Side-chain replacements in a minibinder for a bacterial solute-binding protein

The target is the solute-binding protein of an ABC transporter from Bacillales, or possibly one domain of it.

Target sequence: MLLQYHSENEISVGGVNHHGNRWINATGGQDVAEGDINGIKEVNMEQVYNWDPDIIYITNFTETQPEDLYENVFRGQDWSDVTAVREQQVYKIPLGIYRWMPPSGDAPLMLKWMAQKNHPERFEYSIEEEIKTYYDEFYDYDISDEQIYDVLNPSSEAAKY

Starting binder sequence: GPFFFFFPFDDEDDYEDFFKFLDSLYDGDDPDYEEEFYYFWKRQLRRINHNVSDEFVEKHFPKGIKVIKDILEEIEEVVEGIR

Predicted starting complex, target first:
């Protein structure tokens, strides 16, 4: 499931004709919202439980972090029994030279990252090494391990850009 | 840091050009989206390294296309093995 916008008062999910659906399908996932959502739509927790996603991808268009769902910190929303939350399969979409949610120069890395999240037993590469090699080869940039960590673990402040 | 750049897009067609390019690789139909993707990708490279030459981009663009094709092929094999 692609979680596009989120707050205590909003759950907005992507579906068909949205970049999240295109990424999920291109990387061998199944978008649980595909049959119900066109573009981006606000939903309630009942609909989230009806889908019961195995994986949640959170965009950088919200301050919400995976840990916020694991810790169930939002009043009036109970995420604790959602399969993706119970199994700790909630992922914040990375930020490289740009946001990875829209296609960018990092698009090949987005394919590798999400494919590995969808099927970790099938995609055995180190995403950290893939980022390092890609930035050296295609950007002529010696990305540090700390910068790679920041790419893969974007702060909530990314929603303010 | 050089990350988290906001770069101006003139329209959403730039994003659709990438996904149309991916579709063209899968379907074998030939809308020529590679040229539009080339200019998009060149702009992205220059945001991180302003001095990137046209010769560098032209040398490495086929490798970038190969990276995309190889991962898509591997994804397709995984999906078929699940089904």
């Amino acid at each position: 499931m692609l979680l596009q916008y989120h707050s205590e008062n909003e759950i907005s999910v992507g579906g068909v004709n949205h970049h999240g659906n295109r990424w999920i399908n291109a990387t061998g996932g199944q978008d649980v919202a595909e049959g119900d959502i066109n573009g981006i739509k606000e939903v309630n927790m009942e609909q989230v439980y009806n889908w019961d996603p195995d994986i949640i991808y959170i965009t950088n268009f919200t301050e919400t972090q995976p840990e916020d769902l694991y810790e169930n910190v939002f009043r009036g929303q109970d995420w604790s029994d959602v399969t993706a939350v119970r199994e700790q399969q909630v992922y914040k979409i990375p930020l490289g030279i740009y946001r990875w949610m829209p296609p960018s120069g990092d698009a090949p890395l987005m394919l590798k990252w999400m494919a590995q999240k969808n099927h970790p037993e099938r995609f055995e590469y180190s995403i950290e090494e893939e980022i390092k090699t890609y930035y050296d080869e295609f950007y002529d940039y010696d990305i540090s391990d700390e910068q790679i960590y920041d790419v893969l673990n974007p702060s909530s402040e990314a929603a303010k850009y | 840091g050089p990350f988290f750049f906001f770069f101006p897009f003139d329209d959403e067609d730039d994003y659709e050009d990438f996904f149309k390019f991916l579709d063209s690789l899968y379907d074998g139909d030939d809308p020529d989206y590679e040229e539009e993707f080339y200019y998009f990708w060149k702009r992205q490279l220059r945001r991180i390294n302003h001095n990137v030459s046209d010769e560098f981009v032209e040398k490495h663009f086929p490798k970038g296309i190969k990276v995309i094709k190889d991962i898509l092929e591997e994804i397709e094999e995984v999906v078929e093995g699940i089904r």

All structures and binding outcomes here are computed predictions, and none has been tested by experiment.

The first design, with tyrosine in place of both Phe5 and Phe40 of the binder, should bind less avidly than the starting sequence, which is the initial reference. Phe5 only grazes the target's Ile97 and Tyr98, while Phe40, in the second helix, rests on its Pro103 and Ser104. The added hydroxyl groups may be hard to accommodate, but the variant cannot be placed reliably and neither replacement can be singled out.

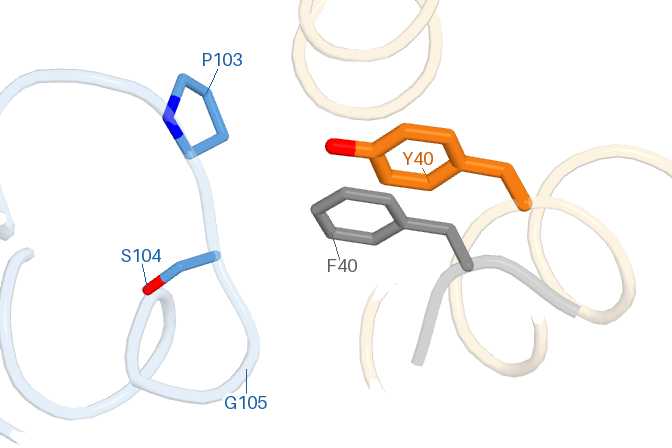
Tyrosine in place of Phe40 near the target's Pro103, Ser104 and Gly105, with the old side chain gray, the new one orange and target residues blue. Only one of the repeated predictions is pictured each time, with dashes for its possible hydrogen bonds; the text goes by what most predictions agree on, which may be fewer bonds.

A binder carrying glutamine in place of Phe40 is predicted to underperform the reference. Glutamine keeps no lasting contact where the ring covered the target's Pro103 and Ser104, and the binder's Leu45 loses the target's Phe138. A flexible, polar side chain is probably a poor substitute for a flat face against proline.

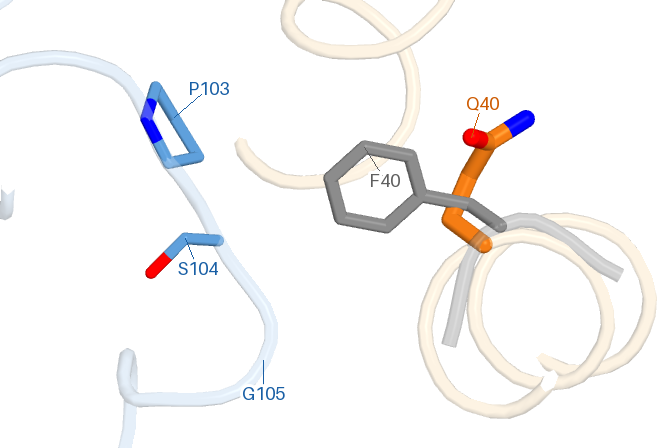
Glutamine in place of Phe40, with the target's Pro103, Ser104 and Gly105.

For aspartate in place of Tyr15, the model expects binding to hold roughly steady. This first-helix tyrosine lies against the target's His19, Pro102 and Pro103. Aspartate gives up Pro102 but hydrogen-bonds to His19, and the binder's N-terminal loop gains contacts with the target's Tyr98 and Arg99. The gains plausibly offset the missing ring, and the reference is unchanged.

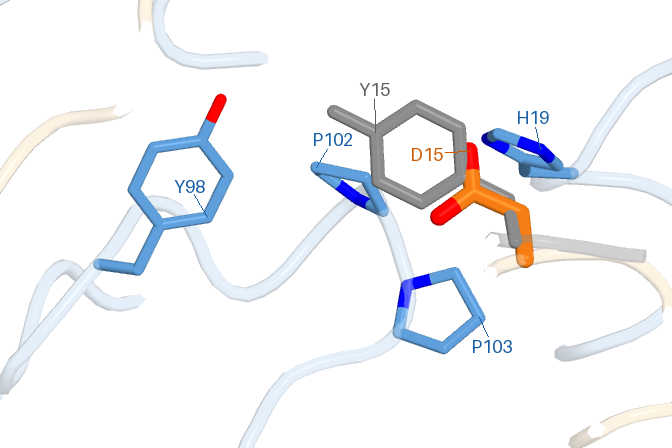
Aspartate in place of Tyr15, with the target's His19, Tyr98, Pro102 and Pro103.

One would expect the design with arginine in place of Phe5 and alanine in place of Gly64 to bind more tightly than the reference. Arg5 finds no stable partner, whereas Ala64 settles against the target's Phe138, which glycine only brushed. The binder's Phe4 also gains contact with the target's Tyr98. Alanine may fill a small gap and steady the third helix, while arginine suits an exposed site, but their contributions cannot be separated. Both are carried into the new reference.

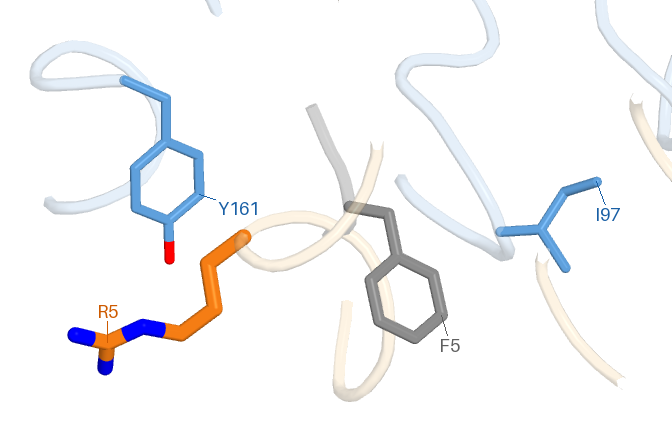
Arginine in place of Phe5, with the target's Ile97 and Tyr161.

With leucine in place of Trp41 and arginine in place of Leu45, the predicted hold on the target is much looser. Trp41 normally hydrogen-bonds to the target's Tyr134 and leans on its Phe138, and Leu45 meets its Phe138 and Tyr139. No dependable binding mode emerges. Losing the indole's hydrogen bond and bringing a charge to this aromatic patch could each be responsible.

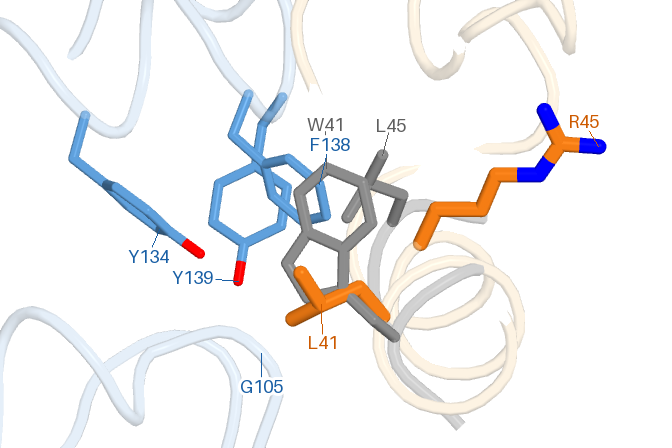
Leucine in place of Trp41 and arginine in place of Leu45, with the target's Gly105, Tyr134, Phe138 and Tyr139.

The mutant with threonine in place of Asp23 and glycine in place of Gln44 should bind less avidly than the reference. Threonine cannot keep aspartate's salt bridge to the target's Arg22. Glycine gives up glutamine's fit against the target's Ser104 and Gly105 and may also loosen the second helix. Either change could account for the decline.

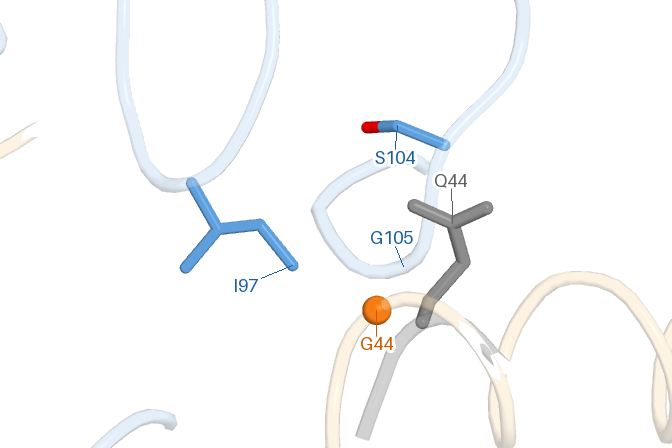
Glycine in place of Gln44, with the target's Ile97, Ser104 and Gly105.

A binder carrying leucine in place of Phe19 and alanine in place of Val78 is predicted to fall far short of the reference. Phe19 nestles among the target's His19, Arg22, Trp23 and Pro103, and Val78 meets its His119, Arg122 and Phe123. The model cannot settle on a position for the variant. Shrinking both side chains presumably removes nonpolar surface at separate anchoring sites, in unknown shares.

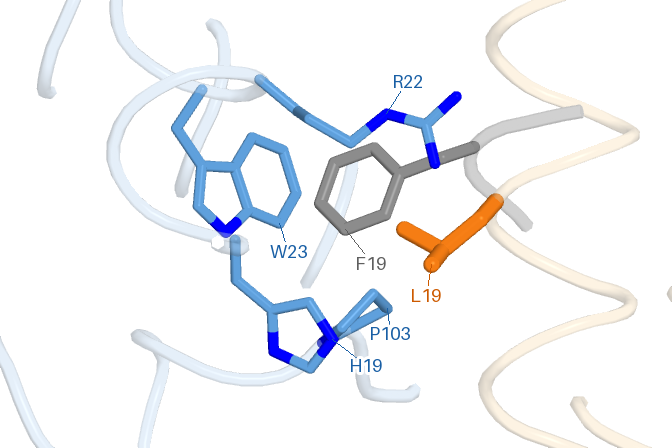
Leucine in place of Phe19, laid onto the earlier design's pose, with the target's His19, Arg22, Trp23 and Pro103.

For tyrosine in place of Phe37, the model expects binding to rise. The phenylalanine has no persistent target contact, and tyrosine only just reaches the target's Pro108. The binder's Val67 gains contact with that proline, while its Phe56 loses the target's Phe138. These small shifts do not clearly explain the gain. Tyr37 is kept in the new reference.

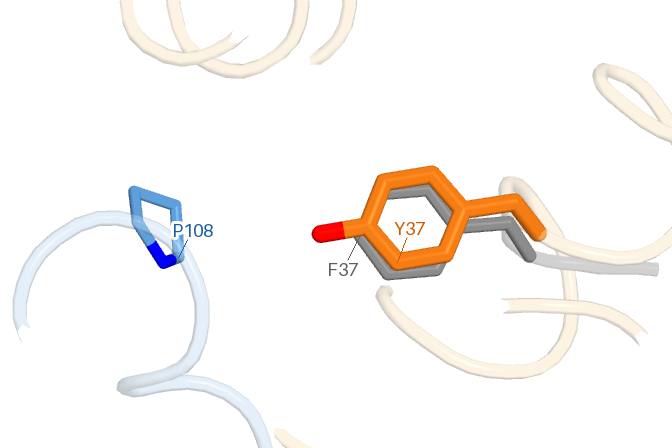
Tyrosine in place of Phe37, with the target's Pro108.

One would expect the variant with valine in place of Phe19 to bind far more weakly than the reference. Valine touches the target's His19 but no longer its Arg22, Trp23 or Pro103. The binder's Tyr15 also loses contacts, and its Glu16 loses a salt bridge to the target's Arg22. Here the replacement stands alone, suggesting that the large ring seats the surrounding stretch of the first helix.

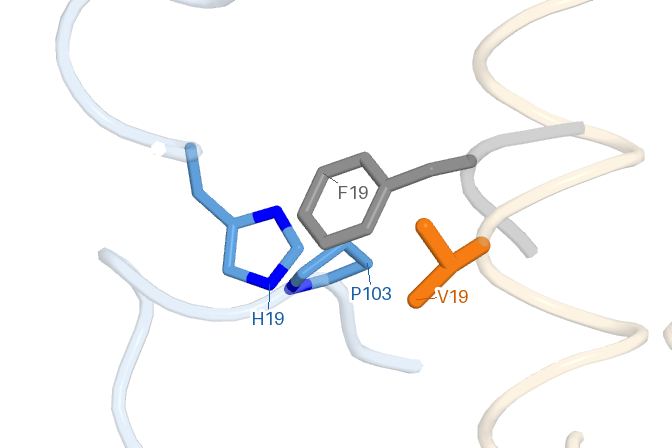
Valine in place of Phe19, with the old binder laid onto the new pose beside the target's His19 and Pro103.

With asparagine in place of Phe4, the computed grip on the target is looser. In the reference, Phe4 sits among the target's Leu95, Tyr98, Arg99 and Tyr161, and its backbone hydrogen-bonds to that of the target's Gly96. Asparagine sustains none of this, so the ring probably pins the binder's N-terminal loop in place.

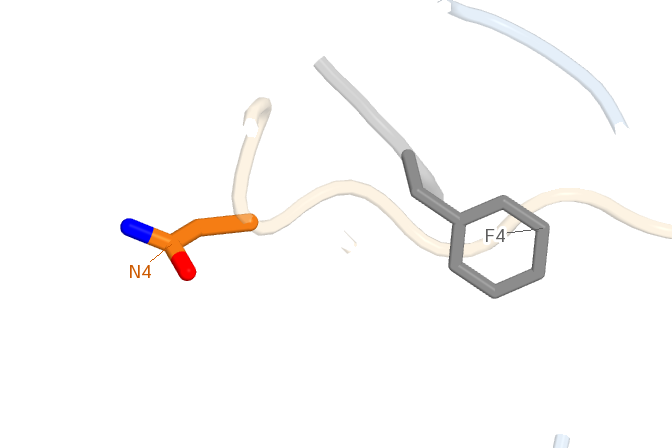
Asparagine in place of Phe4, with the old binder laid onto the new pose and no target residue near enough to draw.

The mutant with leucine in place of Phe7 and glutamine in place of Glu74 should bind about as well as the reference. Leucine only skims the target's Tyr98, which Phe7 contacts more fully, and both glutamate and glutamine lie marginally against its Phe123. Neither the ring nor the charge seems essential, although opposing effects could cancel. Neither replacement is kept.

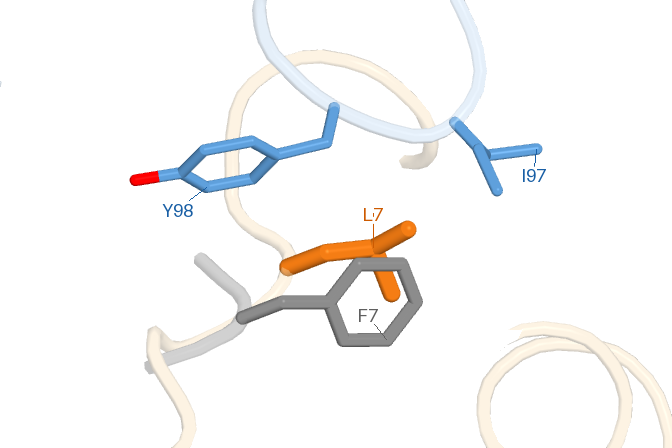
Leucine in place of Phe7, with the old binder laid onto the new pose beside the target's Ile97 and Tyr98.

A binder carrying glutamate in place of Asp23 is predicted to outperform the reference. The salt bridge to the target's Arg22 persists, while the binder's Leu22 now touches the target's Ala26 and the binder's Tyr26 hydrogen-bonds to that alanine's backbone. Glutamate's extra methylene and greater helix propensity may let the first helix sit closer while preserving the charge pair. This design becomes the reference.

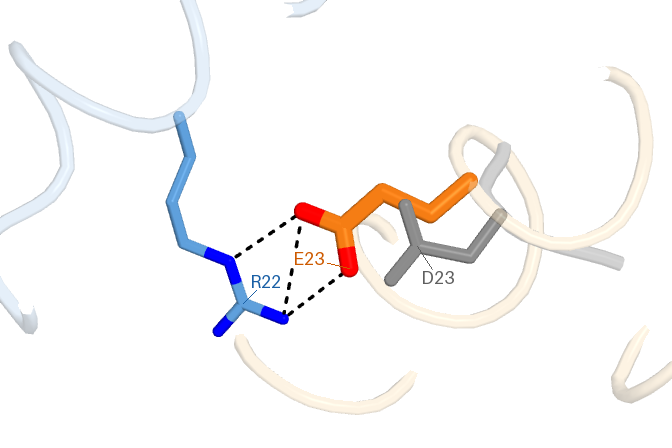
Glutamate in place of Asp23, with the target's Arg22.

For glutamine in place of Phe40 together with phenylalanine in place of Leu45, the model expects binding to fall sharply. Glutamine again fails to engage the target's Pro103 and Ser104, and Phe45 meets its Tyr139 as leucine did, adding no partner. The binder's Leu22 and Tyr26 both let go of the target's Ala26. Extra bulk at position 45 may compound the loss of the ring at position 40.

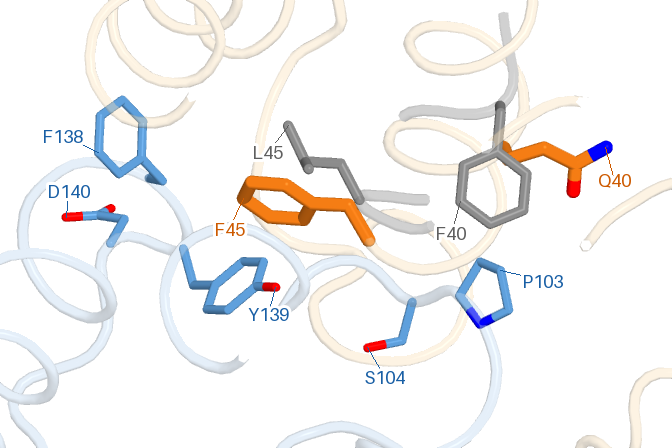
Phenylalanine in place of Leu45 and glutamine in place of Phe40, with the target's Pro103, Ser104, Phe138, Tyr139 and Asp140.

One would expect the design with proline in place of Phe4 and asparagine in place of Gln44 to bind far more weakly than the reference. Proline abandons the site around the target's Leu95, Tyr98, Arg99 and Tyr161, while Asn44 still lies against its Ser104 and Gly105. The missing ring is the more visible loss, but this pair does not establish which replacement matters more.

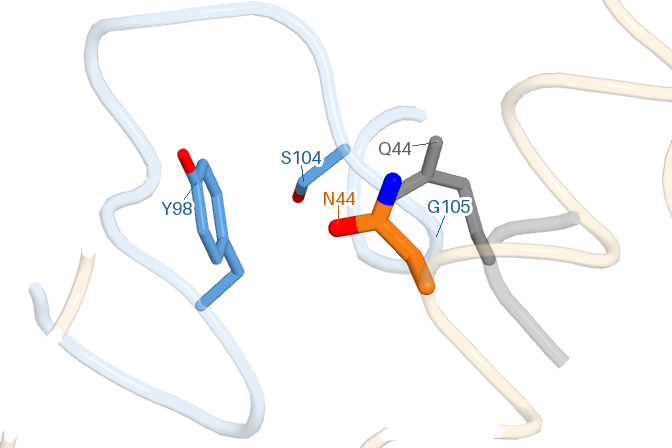
Asparagine in place of Gln44, with the target's Tyr98, Ser104 and Gly105.

With glutamine alone in place of Phe40, now in the Glu23 reference, the predicted hold is looser. This time glutamine hydrogen-bonds to the backbone of the target's Pro103, but that apparently does not repay the lost aromatic packing. The binder's Leu22 also slips from the target's Ala26 and Leu111. The decline is smaller than when Phe45 was included, suggesting that Phe45 carried a cost of its own.

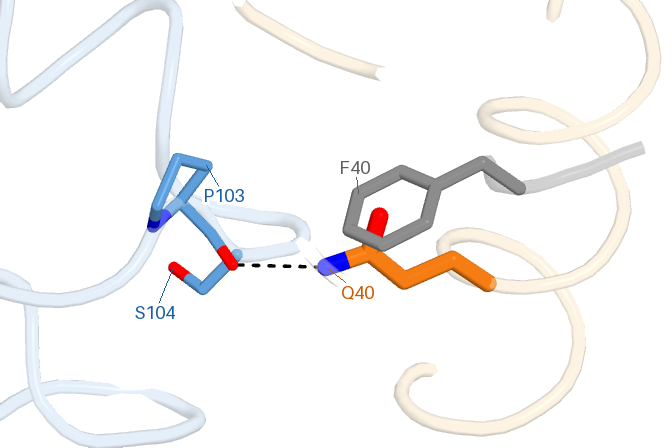
Glutamine in place of Phe40, with the target's Pro103 and Ser104.

The mutant with leucine in place of His60 and methionine in place of Ile68 should bind much less avidly than the reference. Leu60 still meets the target's Phe138, and Met68 its Pro108 and Leu111. Although the binder's Leu22 loses the target's Ala26, the contacts do not account for so large a drop, and neither replacement is isolated.

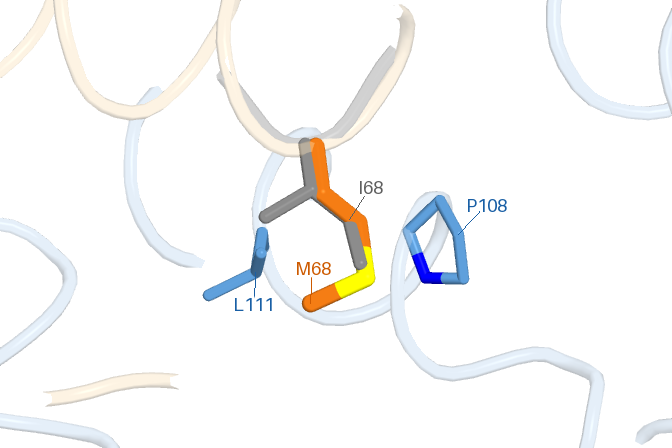
Methionine in place of Ile68, with the target's Pro108 and Leu111.

A binder carrying only asparagine in place of Gln44 is predicted to bind far less well than the reference. Asparagine keeps the target's Ser104 and Gly105, reaches its Ile97 and hydrogen-bonds to the Gly105 backbone, yet the binder's Leu22 and Tyr26 lose the target's Ala26. The local gains leave the result unexplained, though a shorter side chain less suited to helices might shift the binder. This replacement alone could account for the earlier decline alongside Pro4.

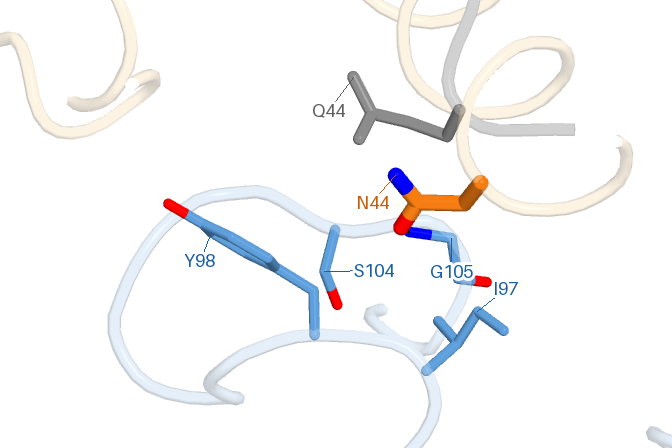
Asparagine in place of Gln44, with the target's Ile97, Tyr98, Ser104 and Gly105.

For leucine in place of Phe18, the model expects binding to fall steeply. Phe18 spans the target's Trp23, Pro103 and Ala107, whereas leucine retains only Pro103. The binder's Leu22 also loses the target's Ala26 and Leu111. As at position 19, a smaller aliphatic group appears unable to fill the space of the ring.

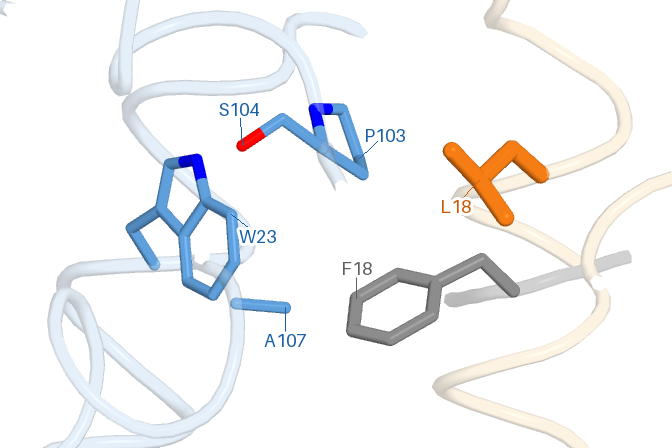
Leucine in place of Phe18, with the target's Trp23, Pro103, Ser104 and Ala107.

The best design overall carries arginine in place of Phe5, glutamate in place of Asp23, tyrosine in place of Phe37 and alanine in place of Gly64. It is predicted to bind far better than the starting binder, with a confidently modelled interface.

Final binder sequence: GPFFRFFPFDDEDDYEDFFKFLESLYDGDDPDYEEEYYYFWKRQLRRINHNVSDEFVEKHFPKAIKVIKDILEEIEEVVEGIR

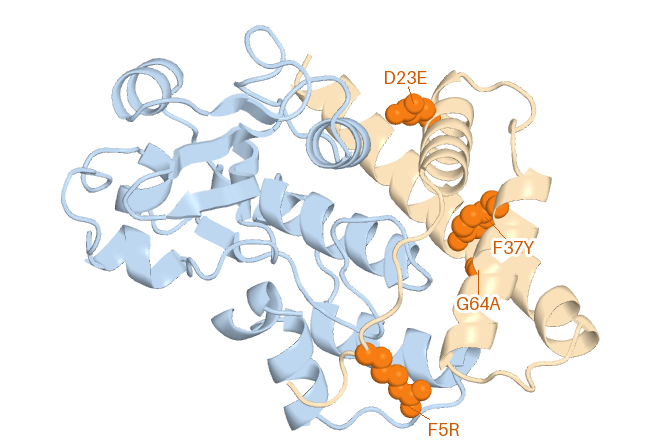
The final complex, with the target pale blue, the binder pale orange and side chains that differ from the start as orange spheres.

The predictions favor a binder that brings aromatic rings to the target's Trp23 and Pro103 region, through Phe18, Phe19 and Phe40, and anchors its N-terminal loop with Phe4 beside the target's Tyr98. Smaller or polar residues at these positions are best avoided, even when they add a hydrogen bond. Opposite the target's Arg22, an acidic side chain is favored at binder position 23, glutamate more than aspartate. Glutamine is preferred to asparagine at position 44, against the target's Ser104 and Gly105, and tyrosine to phenylalanine at position 37.

On evidence from paired replacements, the predictions also favor Trp41, Leu45 and a small nonpolar Ala64 against the target's Tyr134, Phe138 and Tyr139, without added charge or bulk at position 45. His60, Ile68 and Val78 are safer retained on similar grounds. The binder's Ile71 and Ile75 supply further nonpolar contact around the target's Phe123, though neither is varied here. Binder positions 5, 7, 15 and 74 appear more forgiving.